Mutating an antibody Fv against a pyridoxamine 5'-phosphate oxidase N-terminal domain-containing protein

The surface this Fv covered on its target, a pyridoxamine 5'-phosphate oxidase N-terminal domain-containing protein, consisted mainly of two helices and the loops leading out of them. VL lay across both helices, while VH sat over the end of the later helix and the loop beyond it.

Target sequence: MSNPPLPEEAVAMLKKPNPAVIATLRSDGQPVSTATWYLWDDGRILINMDKGRKRLDHIRADPRVTLTVLDEDNWYTHVSIIGHVAELRDDTDLSGIDRLAQQYLGKEYPQRDRGRVSAWIEIDRWHGWGAHKDNSQPG

Starting design: VH: EVTLKESGPALVKPTQTLTLTCTFSGFSLTTFGVSVGWIRQPPGKALEWLANIFFDDSKDYNPSLKNRLTISKDTSKNQVVLTMTNMDPVDTATYYCARLKGSSITVWGQGTMVTVSS VL: DIQMTQSPSSLSASVGDRVTITCLASEDIYDFLAWYQQKPGKAPKLLIYAADVLQSGVPSRFSGSGSGTDYTLTISSLQPEDFATYYCQQILYYPFTFGGGTKVEIK

Predicted starting complex, target first:
């Protein structure tokens, strides 16, 4: 695992609508993972979720997360991120989810009547595989 | 390899309806996050977005032209069709179809010139 | 509608010059910006997406920068093949509007 910042080529990969998996911790320490949309947002990772999601409850109790991002064109190329949620913000005008939907769908998010929350993940450590393998820093 | 090709009439008379077909290969319009769009460019002028049709059959139209445009797809034929009613000489342009991933136009067709004159 | 104001509308420069083209959005577009190159008689070609990510196969002399409402395309050392018209496009909110274009002429 390497310290930030990520090299430019890894950041460029992260700016694509890649498949991603986020892992959070339950109060008993059990890791739970699920597929998620994400967006590179000026050095942080933006995610967005329904207010009723258990993942949001886990994040509030323990902000540590991991995100694994697989290159959409070659899943053998990937970036793993260790980070923590540093900011939570109600997405009352849905502008947060619309940014992610624009990236993944090419249009605004279709469901307009549910409460949502944006979360920003600060990156603590990272690791690349394949084209993004970082040989410059020990773990 | 992703390619798109526009086909339709080179000359249309004022008030007539223009029908353009985009035939594409190297991708499927059923793939999540993919759309096909139409953009036009009058001679010597800027690009103008017209319409998109998405993998889920949803559609967006340029509001200034909404009442004149219809976009449709036949995913079994890898085709997208644009219909534009009540053509006018100001609609003379090169018409492009394009593939989008998310909102970025990743591949353009070669374009087809449509002249509207009596 | 998000308006895209592109400047200059044209410029002339010599081979080897650094060329800068600006694009101003009427509201924040959060780096949802693309740059295209169009040579005479040809379809546009994507150069840069997400404001600063170079499309595969595009020479490294092209770069994008900016954030918020202010975005810039830079050609670090202009080459004869860079004679073209350049367009920005915001790709955040429908309708996906283009800038007016910048014609680059080589002296």
């Amino acid at each position: 695992m390497s310290n930030p910042p990520l090299p430019e080529e890894a950041v460029a990969m992260l700016k694509k609508p890649n498949p991603a998996v986020i892992a959070t911790l339950r109060s008993d320490g059990q890791p739970v993972s699920t597929a998620t949309w994400y967006l590179w947002d000026d050095g942080r990772i933006l995610i967005n979720m329904d207010k009723g999601r258990k993942r949001l409850d886990h994040i509030r109790a323990d902000p540590r997360v991991t995100l694994t991002v697989l290159d959409e064109d070659n899943w053998y190329t990937h970036v793993s991120i260790i980070g923590h949620v540093a900011e939570l913000r109600d997405d009352t005008d849905l502008s947060g989810i619309d940014r992610l939907a624009q990236q993944y769908l090419g249009k605004e998010y279709p469901q307009r009547d549910r409460g949502r929350v944006s979360a920003w993940i600060e990156i603590d450590r990272w690791h690349g595989w394949g084209a993004h393998k970082d040989n410059s820093q020990p773990g | 390899e992703v390619t798109l090709k526009e086909s339709g009439p080179a000359l249309v008379k004022p008030t007539q309806t223009l029908t353009l077909t985009c035939t594409f290969s190297g991708f499927s319009l059923t793939t999540f996050g993919v759309s096909v769009g139409w953009i036009r460019q009058p001679p010597g002028k800027a690009l103008e977005w017209l319409a998109n049709i998405f993998f889920d059959d949803s559609k967006d139209y340029n509001p200034s032209l909404k009442n004149r445009l219809t976009i449709s797809k036949d995913t079994s034929k890898n085709q997208v069709v644009l219909t534009m009613t009540n053509m006018d000489p100001v609609d003379t342009a090169t018409y492009y179809c394009a593939r989008l991933k998310g909102s970025s136009i990743t591949v353009w067709g070669q374009g087809t010139m449509v002249t509207v004159s009596s | 509608d998000i308006q895209m104001t592109q400047s200059p509308s044209s410029l002339s420069a010599s081979v080897g010059d650094r060329v800068t083209i600006t694009c101003l959005a009427s509201e924040d577009i959060y780096d949802f910006l693309a740059w295209y190159q169009q040579k005479p008689g040809k379809a546009p070609k994507l150069l840069i997406y997400a404001a600063d990510v170079l499309q595969s196969g595009v020479p490294s002399r092209f770069s994008g920068s900016g954030s918020g409402t202010d975005y810039t395309l830079t050609i670090s050392s202009l080459q004869p093949e860079d004679f073209a018209t350049y367009y920005c496009q915001q790709i955040l909110y429908y309708p996906f509007t283009f800038g007016g274009g910048t014609k680059v002429e080589i002296k």

Numbering runs sequentially along each chain rather than by an antibody scheme. Binder residues are marked VH or VL, and unmarked residues belong to the target. All structures and binding effects here were computed, and would need confirming by experiment.

Variant 1. The predicted consequence of VH F55->W / VL Y93->R was stronger binding than in the starting design. The tryptophan lay against target L105 as the phenylalanine had, perhaps covering it more fully with its larger ring. The arginine only grazed target Q102, where the tyrosine had made no lasting contact. Neither mutation was tested alone, and both were carried forward as the running best.

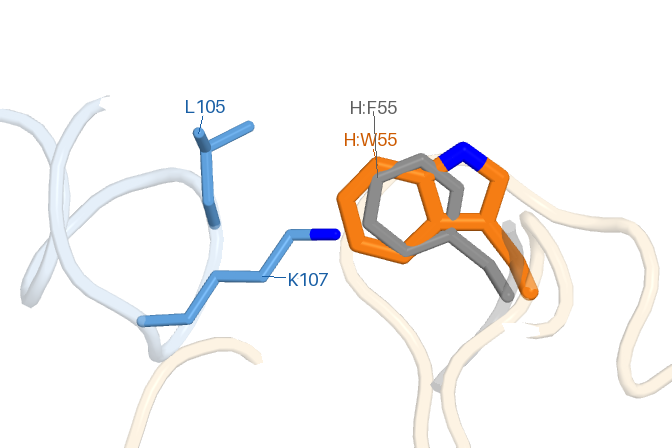
VH F55->W is shown with the old side chain in gray, the new one in orange, and target L105 and K107 in blue. Each close-up shows one of several predicted models, with close polar atoms joined by dashes; the description keeps to bonds found in a majority of the models.

Variant 2. Scoring of VH F54->Q / VH D60->W placed its predicted binding below the running best. The phenylalanine's packing against G106 and K107 gave way to glutamine hydrogen bonds with the backbone of L105 and G106. The tryptophan leaned on K107, which the aspartate had hardly reached, and VH S103 gained a hydrogen bond to Q102. Either the lost ring or the added bulk could have outweighed these gains, and both mutations were dropped.

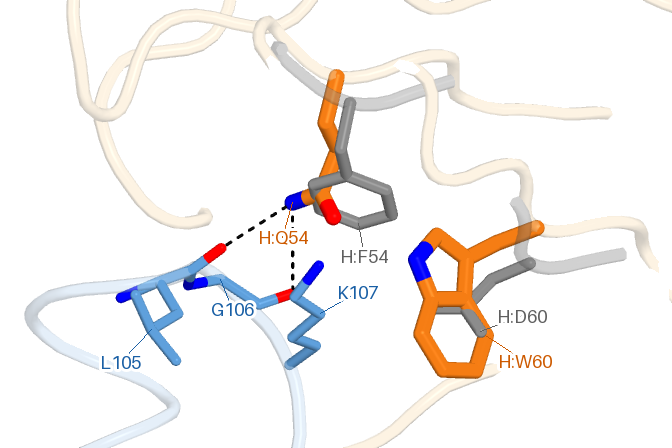
VH F54->Q / VH D60->W is shown beside target L105, G106 and K107.

Variant 3. The VL Y49->G mutant was expected to bind less avidly than the running best. This framework tyrosine had rested against K16, and glycine kept no stable contact. An aromatic face suits the methylene chain of a lysine, so losing that cover probably explained the decline. The tyrosine stayed.

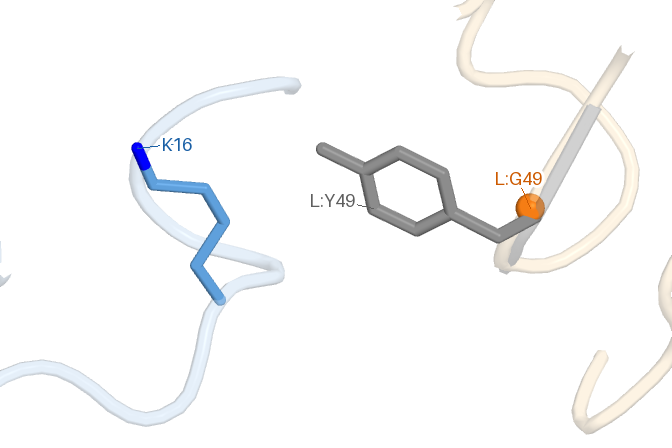
VL Y49->G is shown beside target K16.

Variant 4. VL F32->S greatly weakened predicted binding and was discarded. From CDR-L1, the phenylalanine had packed against L39, R99, Q102 and Q103, bridging a strand and a helix. A small hydroxyl side chain could hardly fill that space, although the mutant could not be placed reliably enough to read its contacts.

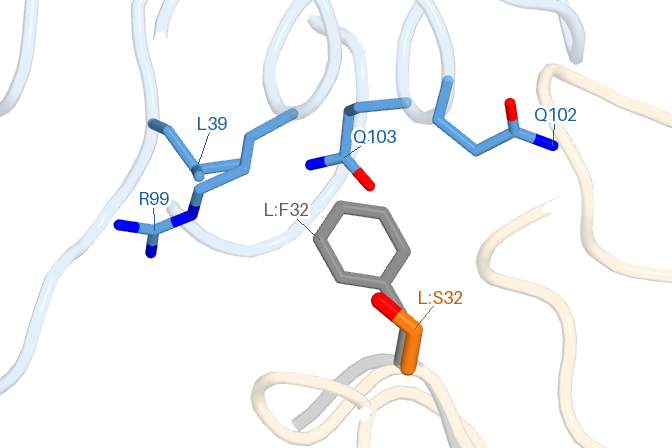
VL F32->S is shown among target L39, R99, Q102 and Q103.

Variant 5. VH F32->M came out level with the running best in computed binding. Methionine took over this CDR-H1 residue's contact with L105, and VH W55 picked up packing against K107. The leucine seemed to accept a flexible hydrophobic partner as readily as a ring, but the mutation was not kept.

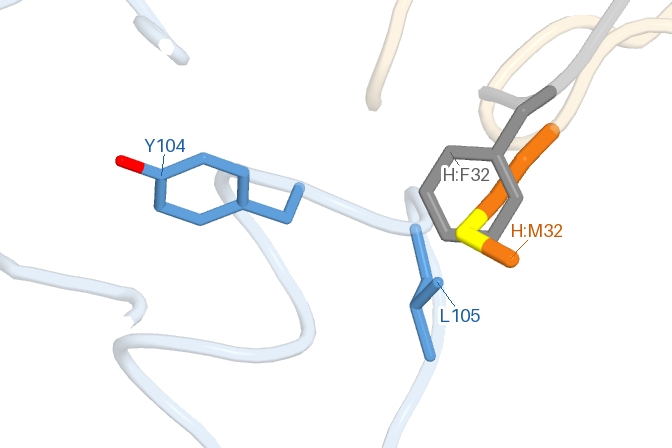
VH F32->M is shown near target Y104 and L105.

Variant 6. The VL I91->D mutant was predicted to bind more avidly, and became the running best. Both residues at this CDR-L3 position hydrogen-bonded to Q102 through their backbone. Elsewhere, VH W55 gained packing against K107 and VL A50 a backbone hydrogen bond to K15, while VH K101 lost its salt bridge to D73 and VL F32 its contact with R99. The benefit looked indirect, and this mixed exchange did not clearly explain it.

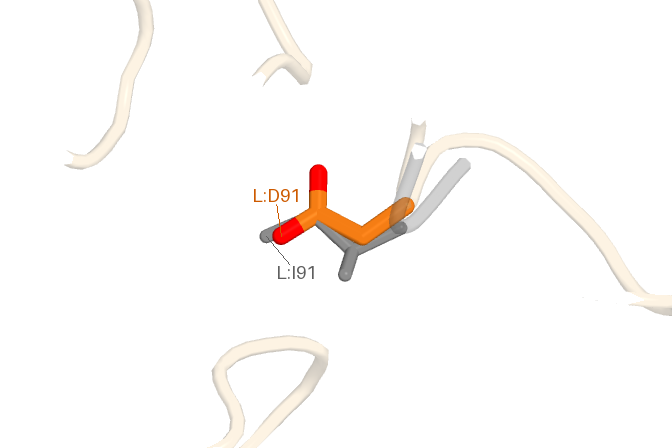
VL I91->D is shown with no target residue near enough to draw.

Variant 7. The modelled consequence of VL D91->H was weaker binding. The backbone hydrogen bond to Q102 survived, and the salt bridge from VH K101 to D73 even returned, so the contacts did not account for the loss. Aspartate, which was retained, had outperformed both isoleucine and histidine, possibly through its small size or negative charge.

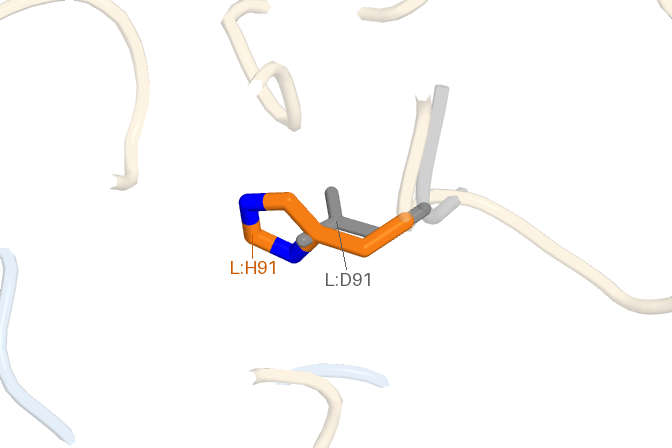
VL D91->H is shown with no target residue in drawing range.

Variant 8. Scoring of VL L92->K put its predicted binding far below the running best. This CDR-L3 leucine had only brushed R99 and Q102, too little to explain so large a fall, and the mutant's position on the target was uncertain. Repulsion between the new lysine and R99 was one plausible cause. The leucine remained.

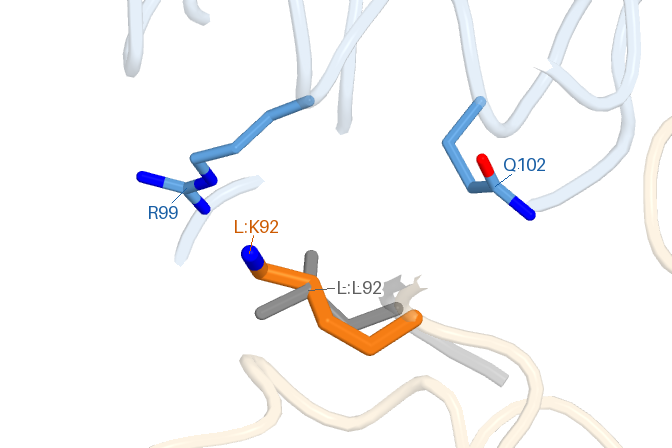
VL L92->K is shown beside target R99 and Q102.

Variant 9. The VL Y30->D mutant was expected to bind far less avidly than the running best, and was set aside. The CDR-L1 tyrosine had lain against R99, whereas the aspartate variant gave no trustworthy complex. An acid might seem the natural partner for arginine, but this site apparently preferred a broad ring against which the arginine could pack.

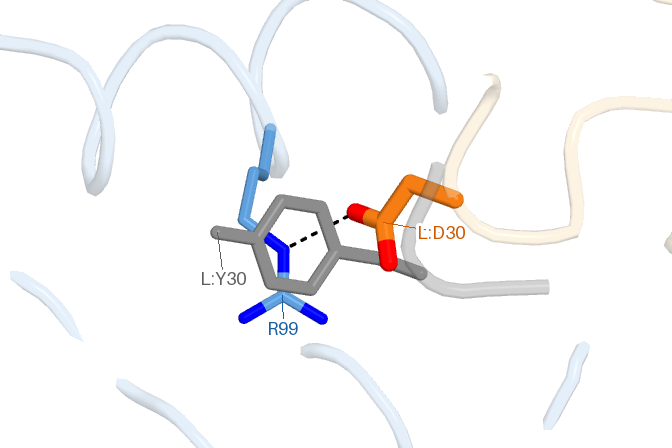
VL Y30->D is shown beside target R99.

Variant 10. VH G33->K / VL Y30->D sharply weakened predicted binding, and neither mutation was kept. The CDR-H1 glycine had just reached Y104 and the tyrosine had covered R99, but no dependable arrangement emerged for their replacements. Since the VL mutation had caused a large loss by itself, the lysine's own effect could not be judged.

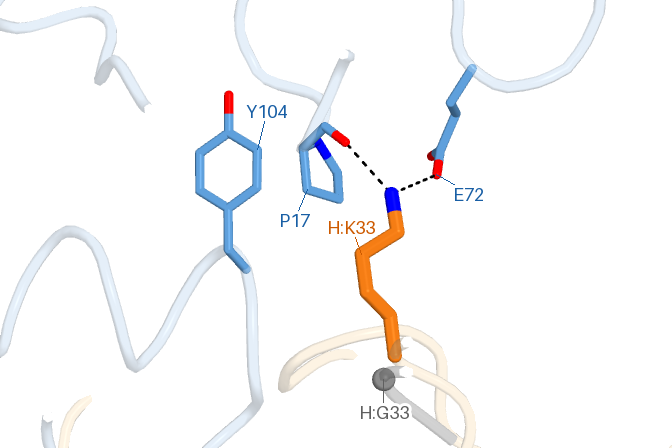
VH G33->K is shown with target P17, E72 and Y104.

Variant 11. VH S104->V ranked above the running best in predicted binding and was carried forward. Neither serine nor valine at this CDR-H3 position held a contact with the target, but the adjacent VH S103 gained a backbone-to-backbone hydrogen bond with Q102. Beta-branched valine restricts the main chain, and may have steadied the loop in a shape suited to that bond.

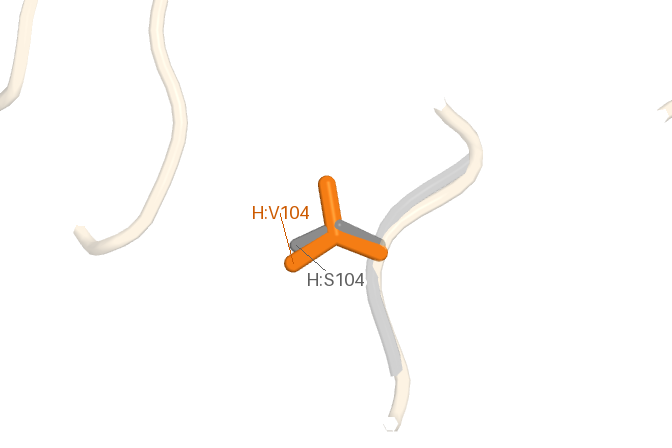
VH S104->V is shown with no target residue close enough to include.

Variant 12. The VH F54->H mutant was expected to bind about as well as the running best. Histidine kept this CDR-H2 position's packing against K107 but not G106, and VL Y94 gained a contact with K107. A smaller aromatic ring thus seemed adequate beside the lysine, though the phenylalanine was retained.

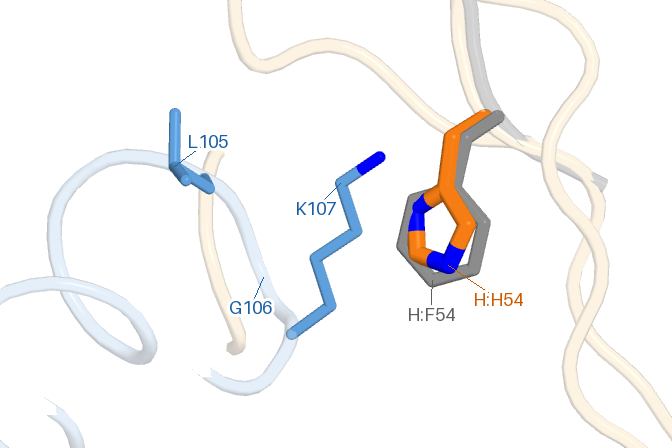
VH F54->H is shown beside target L105, G106 and K107.

Variant 13. The computed consequence of VL Y94->H was essentially preserved binding. The CDR-L3 tyrosine had hydrogen-bonded to the backbone of G106, whereas histidine merely skimmed Q102 and G106, and VH W55 lost its packing against K107. Those interactions were apparently dispensable or compensated for. The running best was unchanged.

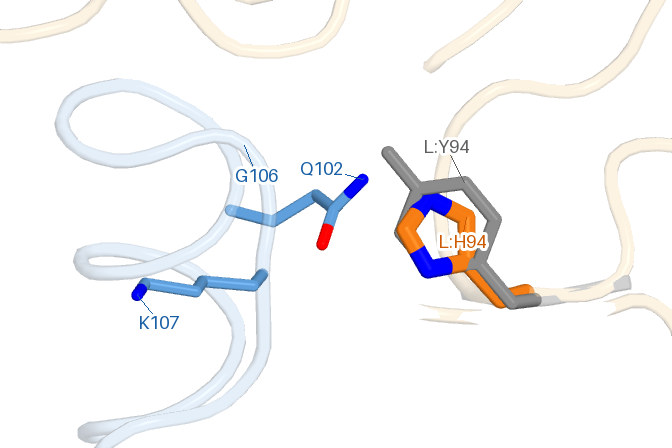
VL Y94->H is shown with target Q102, G106 and K107.

Variant 14. Scoring of VH G102->Y left its predicted binding roughly level with the running best. The CDR-H3 glycine had lightly touched the stretch from Q102 to G106, and tyrosine packed against P17, Y104 and L105. In exchange, VH F54 lost G106, VH W55 lost K107, and VH S103 lost its backbone hydrogen bond with Q102. Gains and losses presumably cancelled, and the glycine stayed.

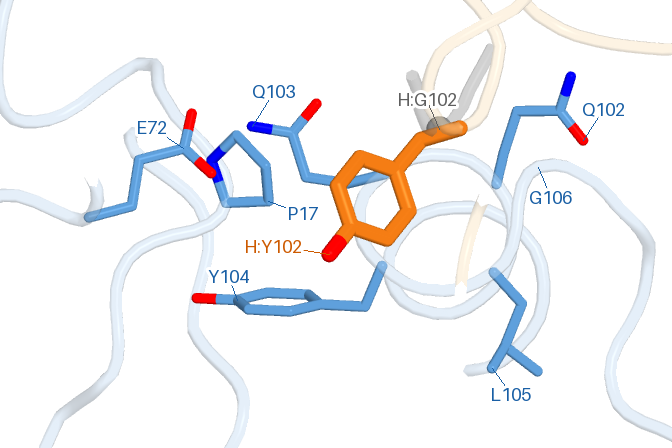
VH G102->Y is shown with target P17, E72 and Q102 through G106.

Variant 15. The VH D60->I mutant was predicted to bind more avidly, and became the running best. The CDR-H2 aspartate had no persistent target contact by this stage, and isoleucine only grazed K107. So light a contact explained little, although removing a charge that had no target partner may have made it easier to shed water at the interface edge.

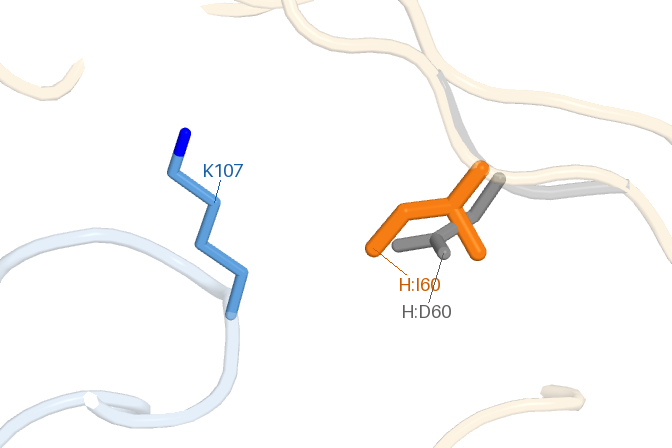
VH D60->I is shown beside target K107.

Variant 16. VL Q55->E left modelled binding about the same. Neither glutamine nor glutamate at this CDR-L2 position engaged the target steadily, so the added charge probably had nothing there to pair with. It was not carried forward.

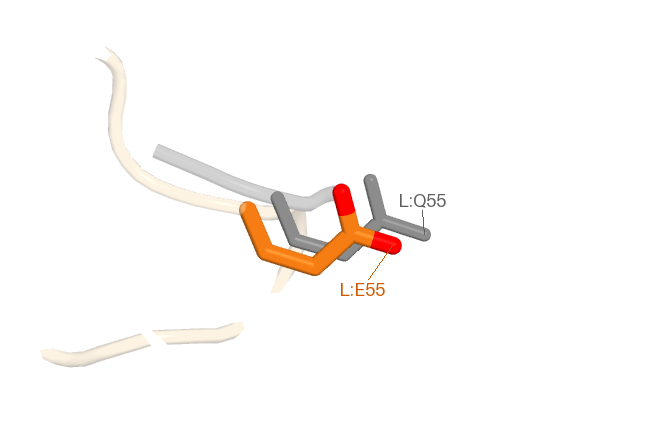
VL Q55->E is shown with no target residue near enough to appear.

The best design overall was variant 15, which combined VH F55->W / D60->I / S104->V with VL I91->D / Y93->R. Its predicted binding was far better than that of the starting design, and its interface was modelled with confidence.

Final design: VH: EVTLKESGPALVKPTQTLTLTCTFSGFSLTTFGVSVGWIRQPPGKALEWLANIFWDDSKIYNPSLKNRLTISKDTSKNQVVLTMTNMDPVDTATYYCARLKGSVITVWGQGTMVTVSS VL: DIQMTQSPSSLSASVGDRVTITCLASEDIYDFLAWYQQKPGKAPKLLIYAADVLQSGVPSRFSGSGSGTDYTLTISSLQPEDFATYYCQQDLRYPFTFGGGTKVEIK

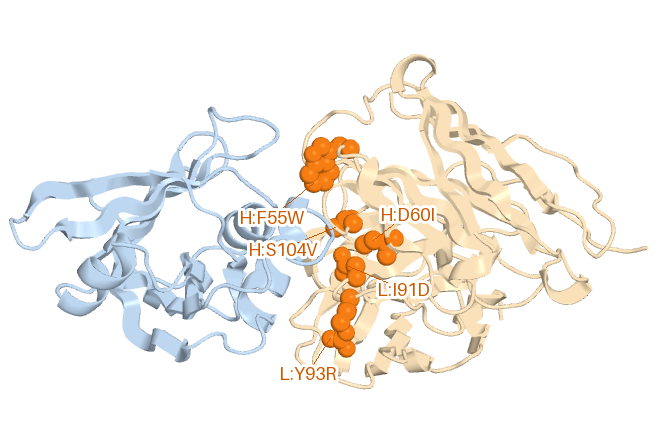
The whole final complex is shown with the target in pale blue, the binder in pale orange, and side chains that differ from the start as orange spheres.

For this target, the predictions favored aromatic VL side chains against the helices and their long basic residues: VL F32 among L39, R99, Q102 and Q103, VL Y30 on R99, and VL Y49 on K16. Target L105 suited hydrophobic cover from VH W55 and from phenylalanine or methionine at VH 32, while K107 accepted either ring tried at VH 54. Salt bridges from VH D56 to K107 and from VL D31 and VL D52 to K15 accompanied this packing, though those acids were never mutated. Target Q102 was held by the backbones of VL D91 and VH S103.

The predictions also favored aspartate at VL 91, valine at VH 104 and isoleucine at VH 60, although these side chains made little or no target contact. They argued against replacing the VL rings at 30, 32 and 49 with small residues, against lysine at VL 92 near R99, and against histidine in place of VL D91. Added bulk at VH 102, which traded old contacts for new ones, brought no predicted gain.